The target is 2-amino-4-hydroxy-6-hydroxymethyldihydropteridine pyrophosphokinase from Hyphomicrobiales, an enzyme of folate biosynthesis. The binder is a 76-residue minibinder.

Target sequence: MTKDATSGARPAPTEIGLGFGSNVGDKKANLFRAMERVFAGPEIEFVEASSVWRTAPWGYLDQDWFANACAIGRTTLSPEEALAFTQSVEEELGREETFRWGPRVIDVDILYLGDARIASERLVIPHREMFNRAFVLTPLAEIRPDLTLDGRSIRQAAARTGEQGFSRLAPPWRPGPDN

Starting binder: GVTSADRDRIKEKFSPEILWRFGLIFARSEDLEEAKRKIEALLPGVATDEDVELLARFRDAAPRDQNVRWLFRPPQ

In silico complex, binder last:
Amino acid sequence: MTKDATSGARPAPTEIGLGFGSNVGDKKANLFRAMERVFAGPEIEFVEASSVWRTAPWGYLDQDWFANACAIGRTTLSPEEALAFTQSVEEELGREETFRWGPRVIDVDILYLGDARIASERLVIPHREMFNRAFVLTPLAEIRPDLTLDGRSIRQAAARTGEQGFSRLAPPWRPGPDN
Amino acid sequence: GVTSADRDRIKEKFSPEILWRFGLIFARSEDLEEAKRKIEALLPGVATDEDVELLARFRDAAPRDQNVRWLFRPPQ
């Protein structure tokens, strides 16, 4: 057996950071269903998930808060393949409303893929806005505080954006024992 | 679709809090005319019809463009 048959059959898996968000229906259940689908197959191997956070800025009076979590996986997918995959999960879970701009059940965002820097029309990773959004930084810092992306510390970015008014809604998702 | 220049213009004109509120209005509006009326009620005389039409195009792009979808997320 040659080295190509054992080491060159596919690239080594790379760490992928994902953001999950829902603001309609049973938001926690939506996040858990999304994680279950993302990590059920061979596309992305589960590593770790954050707590589910309730995220809404102070001063908002209605019921339009988000449930947010981050999860870490390992994958051999390219950035474009990962995007197509996460979009397929979003489509499978669908929308709650039938009209043009109805609420989405779930968003699954790619935050980073190893050290890759991608800037295309549909995908920018590391995510363009992640260093300015506590709803990603808080859960990501929970599970990857020592991560640096583009020379920027996740721990320090989370500290700068703060987490005023955020609260833990649920413990981290874990894969089921369904083997 | 929408461009980076369009995104920059919108972000300069409207705060993240206001954009999030616009997103809530779109999520509860069945058509553009309803969205325009609700946005005018929120910010009288501030958002032009052209602004609302551009924001609607951003809402249309958001399902397939993760660079765009956070435009309408909570400001923190």

The site spans an aromatic loop around the target's Trp101, an acidic patch formed by Glu90, Asp107 and Asp109, the stretch from Ser120 to Val124, and exposed rings such as Phe66 and Phe135. All structures here are models, and each swap's effect is computed from how the interface scores, with no experimental measurement.

## Mutant 1: F26L

F26L is expected to make little difference relative to the starting design. The binder's Phe26, in helix 2, rests against the target's Trp101, and leucine does the same. A nonpolar side chain seems sufficient here, with or without a ring. The starting design remains the running best.

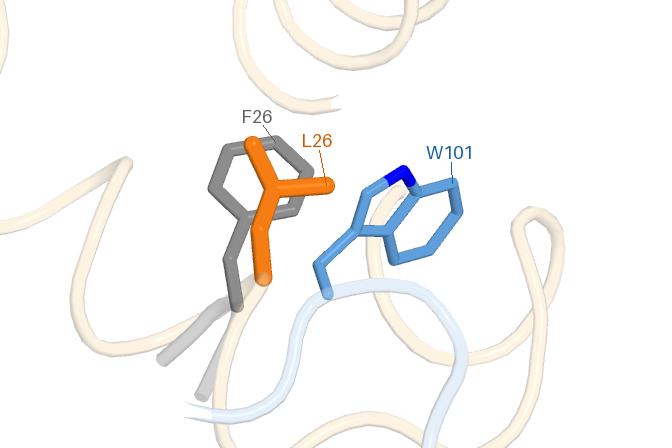
F26L beside the target's Trp101, with the old side chain gray, the new one orange and target residues blue. Only one of the repeated predictions is pictured each time, with dashes for its possible hydrogen bonds; a bond that most other predictions lack is treated as absent in the text.

## Mutant 2: R64Q+Q66H

By the score, R64Q+Q66H is level with the running best. Binder loop position 64 hydrogen bonds to the target's Gln87 through its backbone, which glutamine can do as well as arginine.

In helix 5, His66 trades the glutamine's packing on the target's Asp109, Ile110 and His127 for packing on Leu83 and Leu123. It keeps the hydrogen bond to the Ile110 backbone and adds a backbone bond with Arg122. Gains and losses may cancel, and neither swap is kept.

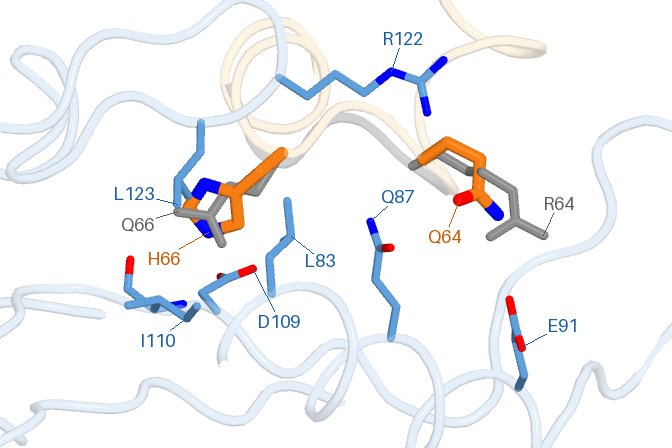
R64Q+Q66H with target residues including Leu83, Gln87, Ile110, Arg122 and Leu123.

## Mutant 3: S29I+R64N+P74E

S29I+R64N+P74E is expected to hurt badly. All three swaps fall in binder loops. Beforehand, Ser29 grazes the target's Phe99 and Trp101, the Arg64 backbone bonds to Gln87, and Pro74 lies against Pro57 and Phe66. The mutant cannot be placed reliably on the target, so its contacts are unknown and no single swap can be blamed. The set is dropped.

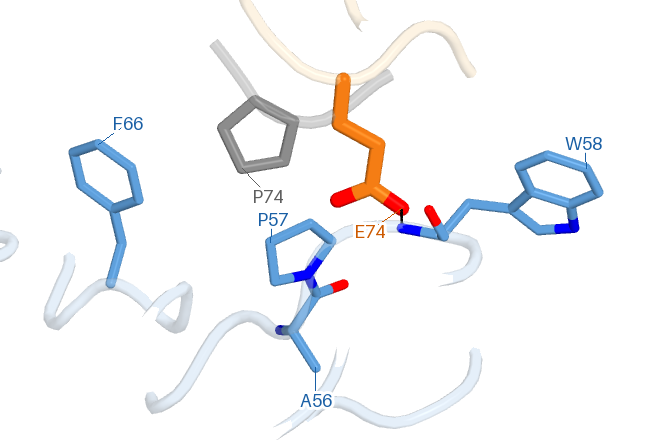
P74E with the target's Ala56, Pro57, Trp58 and Phe66.

## Mutant 4: L24Q+R64H+Q76I

L24Q+R64H+Q76I is superior by the score. At the binder's C-terminus, Gln76 only brushes the target, whereas Ile76 packs against its Phe166. In helix 2, Gln24 gives up most of the leucine's contact with the target's Asp64, while the binder's His64 retains the backbone bond to Gln87.

Isoleucine against an aromatic ring is a plausible source of the gain, although the swaps are not separated. All three enter the running best.

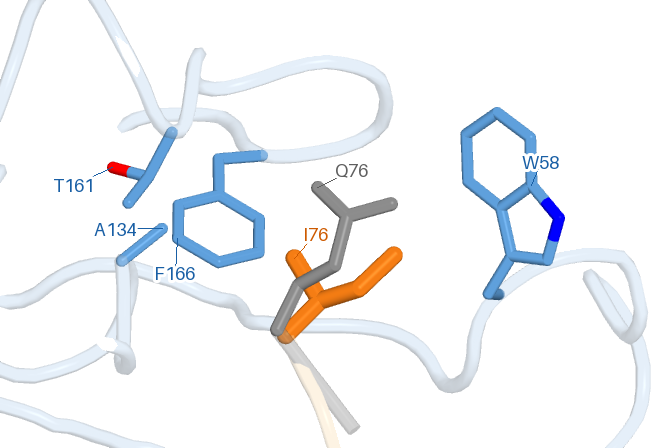
Q76I with the target's Trp58, Ala134, Thr161 and Phe166.

## Mutant 5: W20H+D65N

W20H+D65N is expected to help. The binder's Trp20, in helix 2, packs on the target's Pro57, while His20 finds no consistent partner. Loop residue Asn65 lies against the target's Arg122, as the aspartate does, and adds a hydrogen bond to the Glu121 backbone. The binder's Asn67 now also reaches Arg122.

Unlike aspartate, asparagine can donate a side-chain hydrogen bond and puts no negative charge near the target's Glu121. That may explain the gain, though His20 could contribute. Both swaps are carried forward.

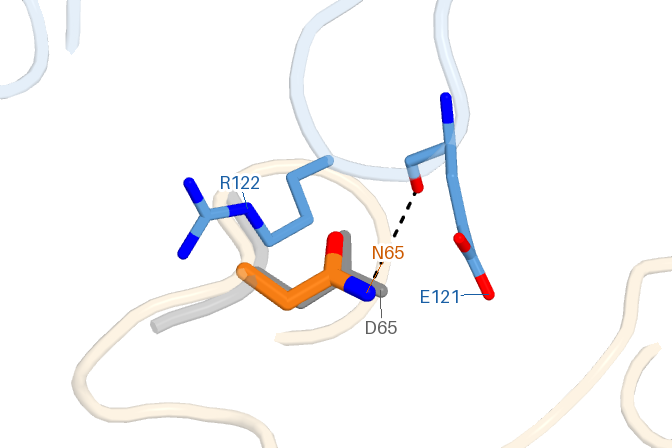
D65N with the target's Glu121 and Arg122.

## Mutant 6: N65T+Q66N+R73Y

The score rates N65T+Q66N+R73Y far inferior. In the running best, the binder's Asn65 and Gln66 bond to the target backbone at Glu121, Ile110 and Arg122, and loop residue Arg73 packs on the target's Phe66 and Phe135. No trustworthy pose emerges for the mutant. Reshaping neighboring polar residues while removing a positive charge near the acidic patch may be too much at once. None of the swaps is kept.

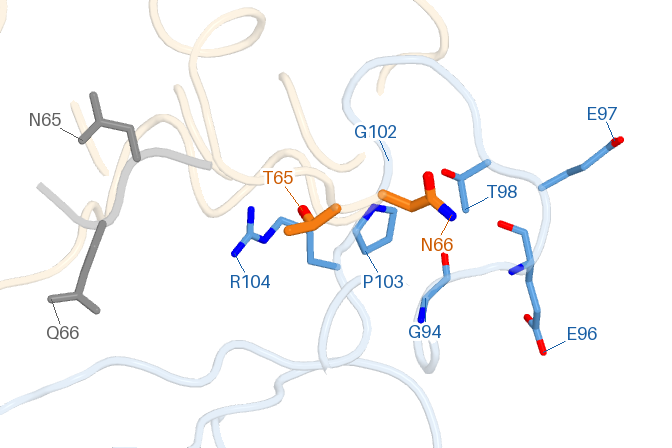
N65T+Q66N laid onto the earlier design's pose, with target residues including Glu96, Thr98, Pro103 and Arg104.

## Mutant 7: R59M

R59M is expected to be neutral. From helix 4, the binder's Arg59 lies on the target's Trp101 and hydrogen bonds to its backbone. Methionine preserves only the packing, which suggests that the long aliphatic stem matters more than the charged tip. Arg59 stays.

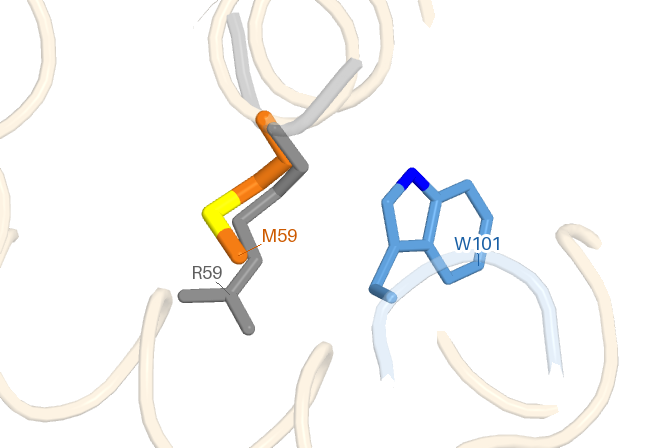
R59M beside the target's Trp101.

## Mutant 8: R7K+A56E+N67F

R7K+A56E+N67F is expected to hurt severely. In helix 1, Lys7 loses the arginine's salt bridge to the target's Glu129. In helix 4, Glu56 still touches the target's Trp101 and gains a salt bridge with Arg100.

The largest change is in helix 5. The binder's Asn67 bonds to the target backbone at Ser120, Glu121 and Val124 and packs along Arg122 to Val124, but Phe67 only skims the surface. A ring too large for this spot is a likely cause, though it is not tested alone. The mutant is discarded.

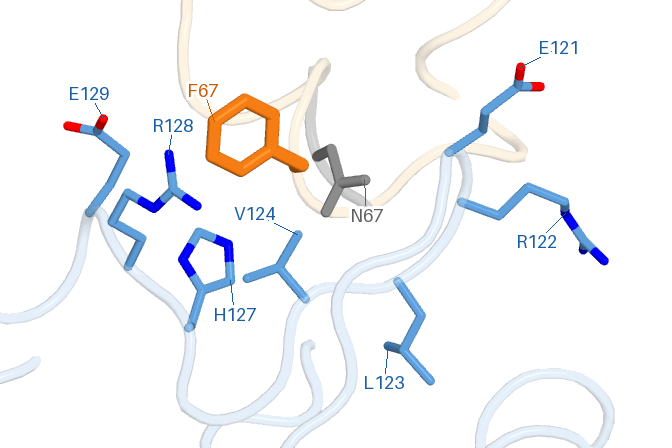
N67F with the target's Glu121 to Val124 and His127 to Glu129.

## Mutant 9: N67V

N67V scores about the same as the running best. Valine cannot make the asparagine's side-chain hydrogen bonds, yet it still packs on the target's Arg122, Leu123 and Val124 and forms a backbone bond with Arg122. A compact shape appears to matter more here than polarity. Asn67 is retained.

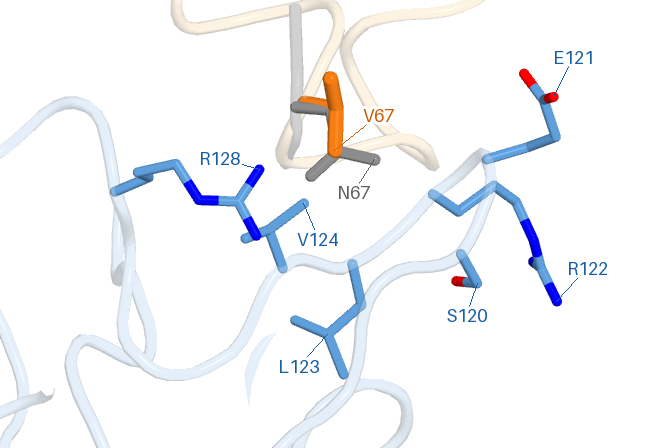
N67V with the target's Ser120 to Val124 and Arg128.

## Mutant 10: P74E

On its own, P74E is inferior by the score. The binder's Pro74 sits against the target's Phe66, while glutamate leaves that ring and touches Trp58. Proline probably suits this aromatic surface better and also stiffens the binder's tail. The loss is smaller than in mutant 3, suggesting that the other swaps there added to the damage. Pro74 stays.

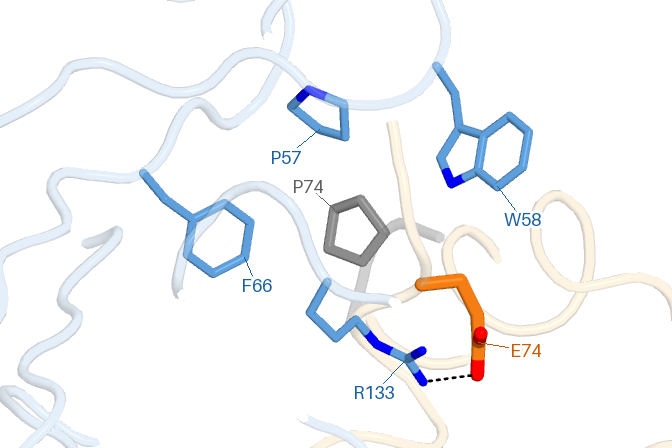
P74E with the target's Pro57, Trp58, Phe66 and Arg133.

## Mutant 11: A27S

No real change is expected from A27S. The binder's Ala27, in helix 2, has only glancing contact with the target's Phe99, Trp101, Gly102 and Pro103. Serine is similarly small and loosely engaged, and its hydroxyl finds no target partner. The swap is not adopted.

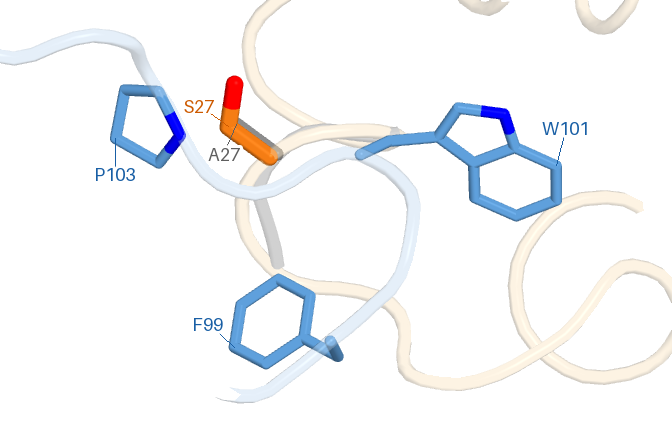
A27S with the target's Phe99, Trp101 and Pro103.

## Mutant 12: D31I

D31I leaves the score essentially unchanged. Binder loop residue Asp31 lies at the fringe of the target's Trp101, and isoleucine is just as marginal. The added hydrophobic surface apparently sits too far out to pack on the ring, and the running best stands.

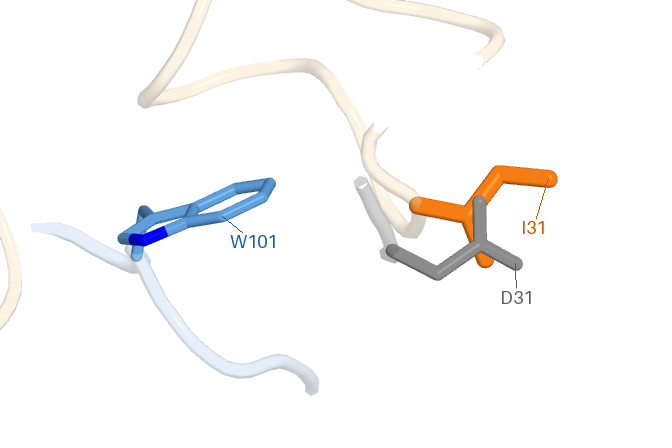
D31I near the target's Trp101.

## Mutant 13: D31E

D31E is expected to help. Like aspartate, the longer glutamate hardly reaches the target's Trp101, so its own contacts do not explain the gain. Elsewhere, the binder's His20 settles on the target's Phe66, its Gln66 meets Leu123, and its Asn67 gains a backbone bond with Arg122, while its Arg7 loses the salt bridge to Glu129. The effect may be indirect. Glu31 joins the running best.

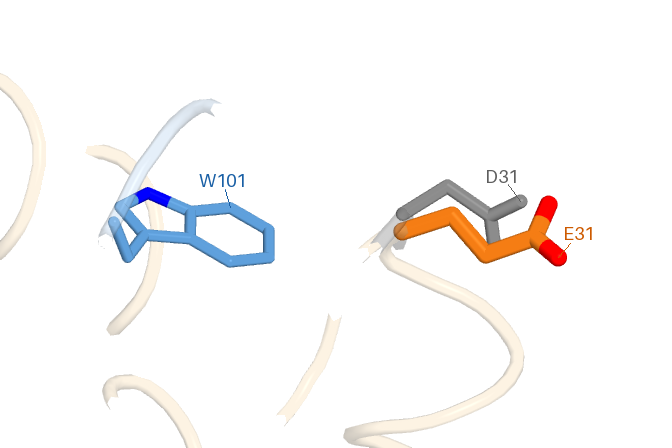
D31E near the target's Trp101.

## Mutant 14: N67R

By the score, N67R is far inferior. Arginine keeps the hydrogen bond to the target's Ser120 backbone but loses those to Glu121, Arg122 and Val124, along with the packing on Leu123. The binder's Ile76 also leaves the target's Phe166. Taken with the valine and phenylalanine mutants, this suggests that binder position 67 has room only for a compact side chain. Asn67 remains.

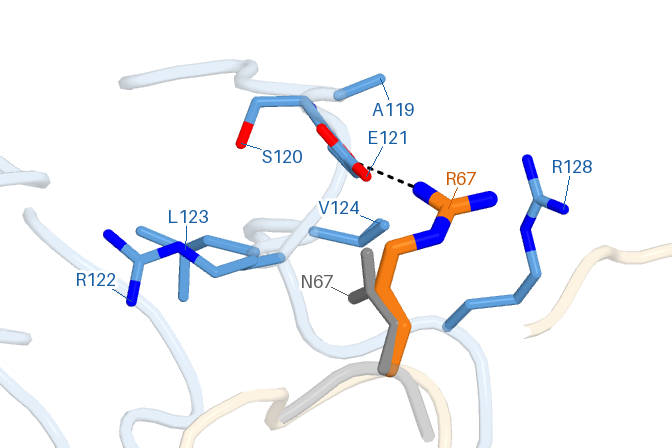
N67R with the target's Ala119 to Val124 and Arg128.

## Mutant 15: E30K

E30K is expected neither to help nor to hurt. Glutamate and lysine at this binder loop position both lean on the target's Phe99. Since reversing the charge matters so little, the contact probably comes from the side chain's methylene groups. Glu30 is kept.

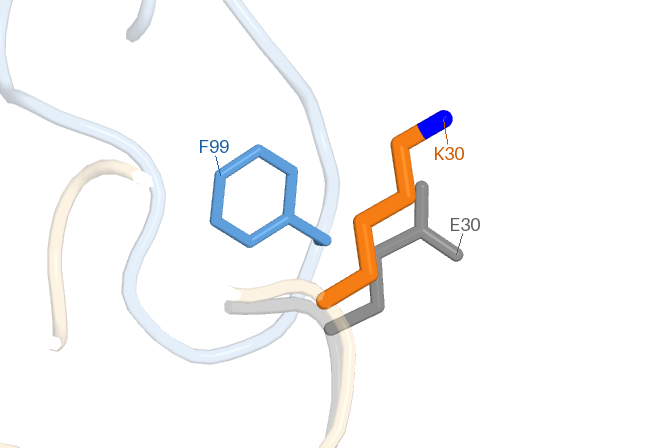
E30K beside the target's Phe99.

## Mutant 16: E31Q+N65E+Q66R

A large penalty is expected for E31Q+N65E+Q66R. The binder's Gln31 stays at the edge of the target's Trp101. Glu65 loses the asparagine's bond to the target's Glu121 backbone and most of its contact with Arg122. Arg66 abandons the target's Ile110, Arg122 and Leu123, forming salt bridges with Glu90 and Asp109, hydrogen bonds to Thr86 and the Val108 backbone, and packing on Leu83.

The binder's Asn67 also pulls away from Arg122. The new salt bridges seem not to repay the weaker hold on that stretch, though the blame cannot be divided among the swaps. All are dropped.

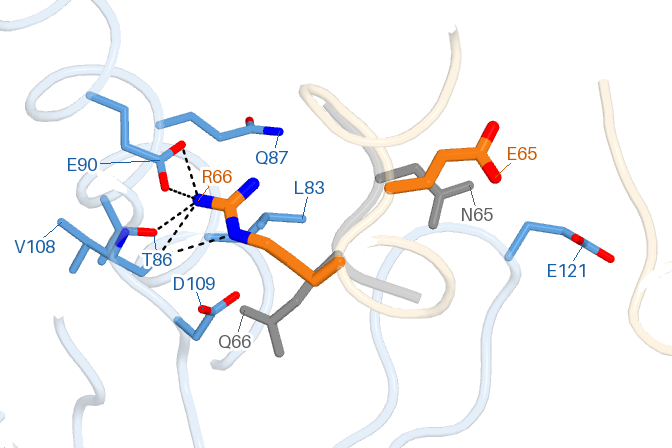
N65E+Q66R with target residues including Leu83, Thr86, Glu90, Asp109 and Glu121.

## Mutant 17: P63G+N67R

P63G+N67R is inferior to the running best by the score. Proline and glycine at binder loop position 63 both only graze the target's Gln87, Glu90 and Arg104. Arg67 again loses the bonds to the target's Glu121 and Val124 and the packing on Leu123, but here the backbone bond with Arg122 survives. The penalty is milder than for N67R alone, perhaps because glycine lets the loop adjust. Neither swap is kept.

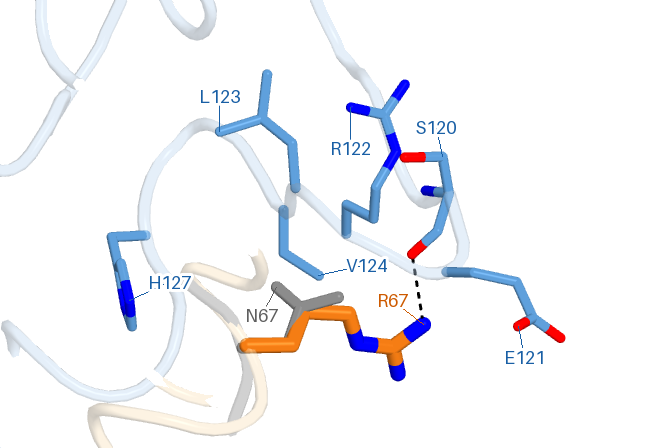
N67R with the target's Ser120 to Val124 and His127.

## Mutant 18: L71Y

L71Y is expected to hurt greatly. The binder's Leu71, in helix 5, has no lasting contact with the target, and tyrosine only brushes Arg128 and Glu129. Meanwhile the binder's Gln66 loses the target's Leu123, its Asn67 loses the backbone bond with Arg122, and its His20 leaves Phe66. The larger ring may shift helix 5 or disturb the binder's own packing, but the contacts do not settle this. Leu71 stays.

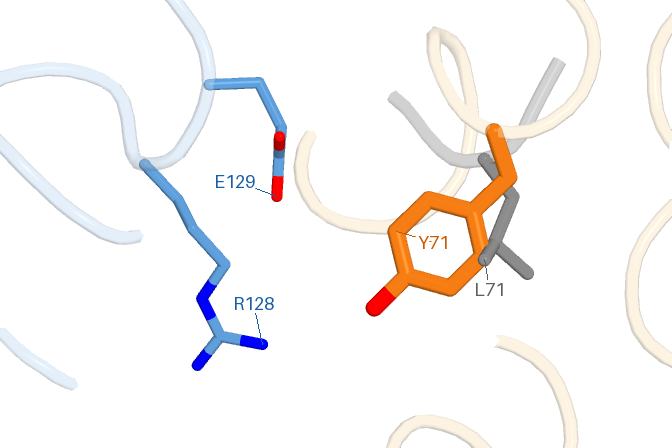
L71Y with the target's Arg128 and Glu129.

## The resulting design

The best design overall is mutant 13, which carries W20H+L24Q+D31E+R64H+D65N+Q76I. It is far superior to the starting design by the score, and its interface is predicted with confidence.

Final binder: GVTSADRDRIKEKFSPEILHRFGQIFARSEELEEAKRKIEALLPGVATDEDVELLARFRDAAPHNQNVRWLFRPPI

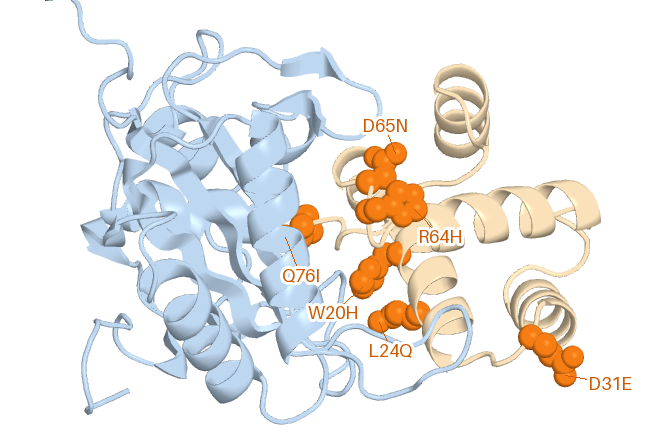
The whole final complex, with the target pale blue, the binder pale orange and side chains that differ from the start as orange spheres.

## What the predictions favor

The predictions favor a close fit between binder positions 65 to 67 and the target's Ile110 and Ser120 to Val124, with many hydrogen bonds going to target backbone. Asparagine suits position 65, glutamine or possibly histidine suits 66, and 67 needs something compact, such as asparagine or valine.

The binder's Arg69 and Arg73 supply positive charge to the acidic patch, and its Trp70 packs on the target's His127, Glu129 and Met130. Around the target's Trp101, binder positions 26, 32, 56 and 59 provide nonpolar surface, with leucine tolerated at 26 and methionine at 59. The binder's Asp60 bonds to that tryptophan and pairs with Arg100. Leu32, Asp60, Arg69 and Trp70 are never swapped, so their importance is inferred from contacts alone.

In the binder's tail, the models favor proline at 74 and probably isoleucine at 76, against the target's Phe66, Phe135, Trp58 and Phe166. Glutamate is preferred at binder position 31 for unclear reasons, while 27 and 30 tolerate the swaps tried.

The predictions argue against large side chains at binder position 67, tyrosine at 71, glutamate at 74, and changing 65 and 66 together in ways that loosen their hold on the target backbone, even in exchange for new salt bridges.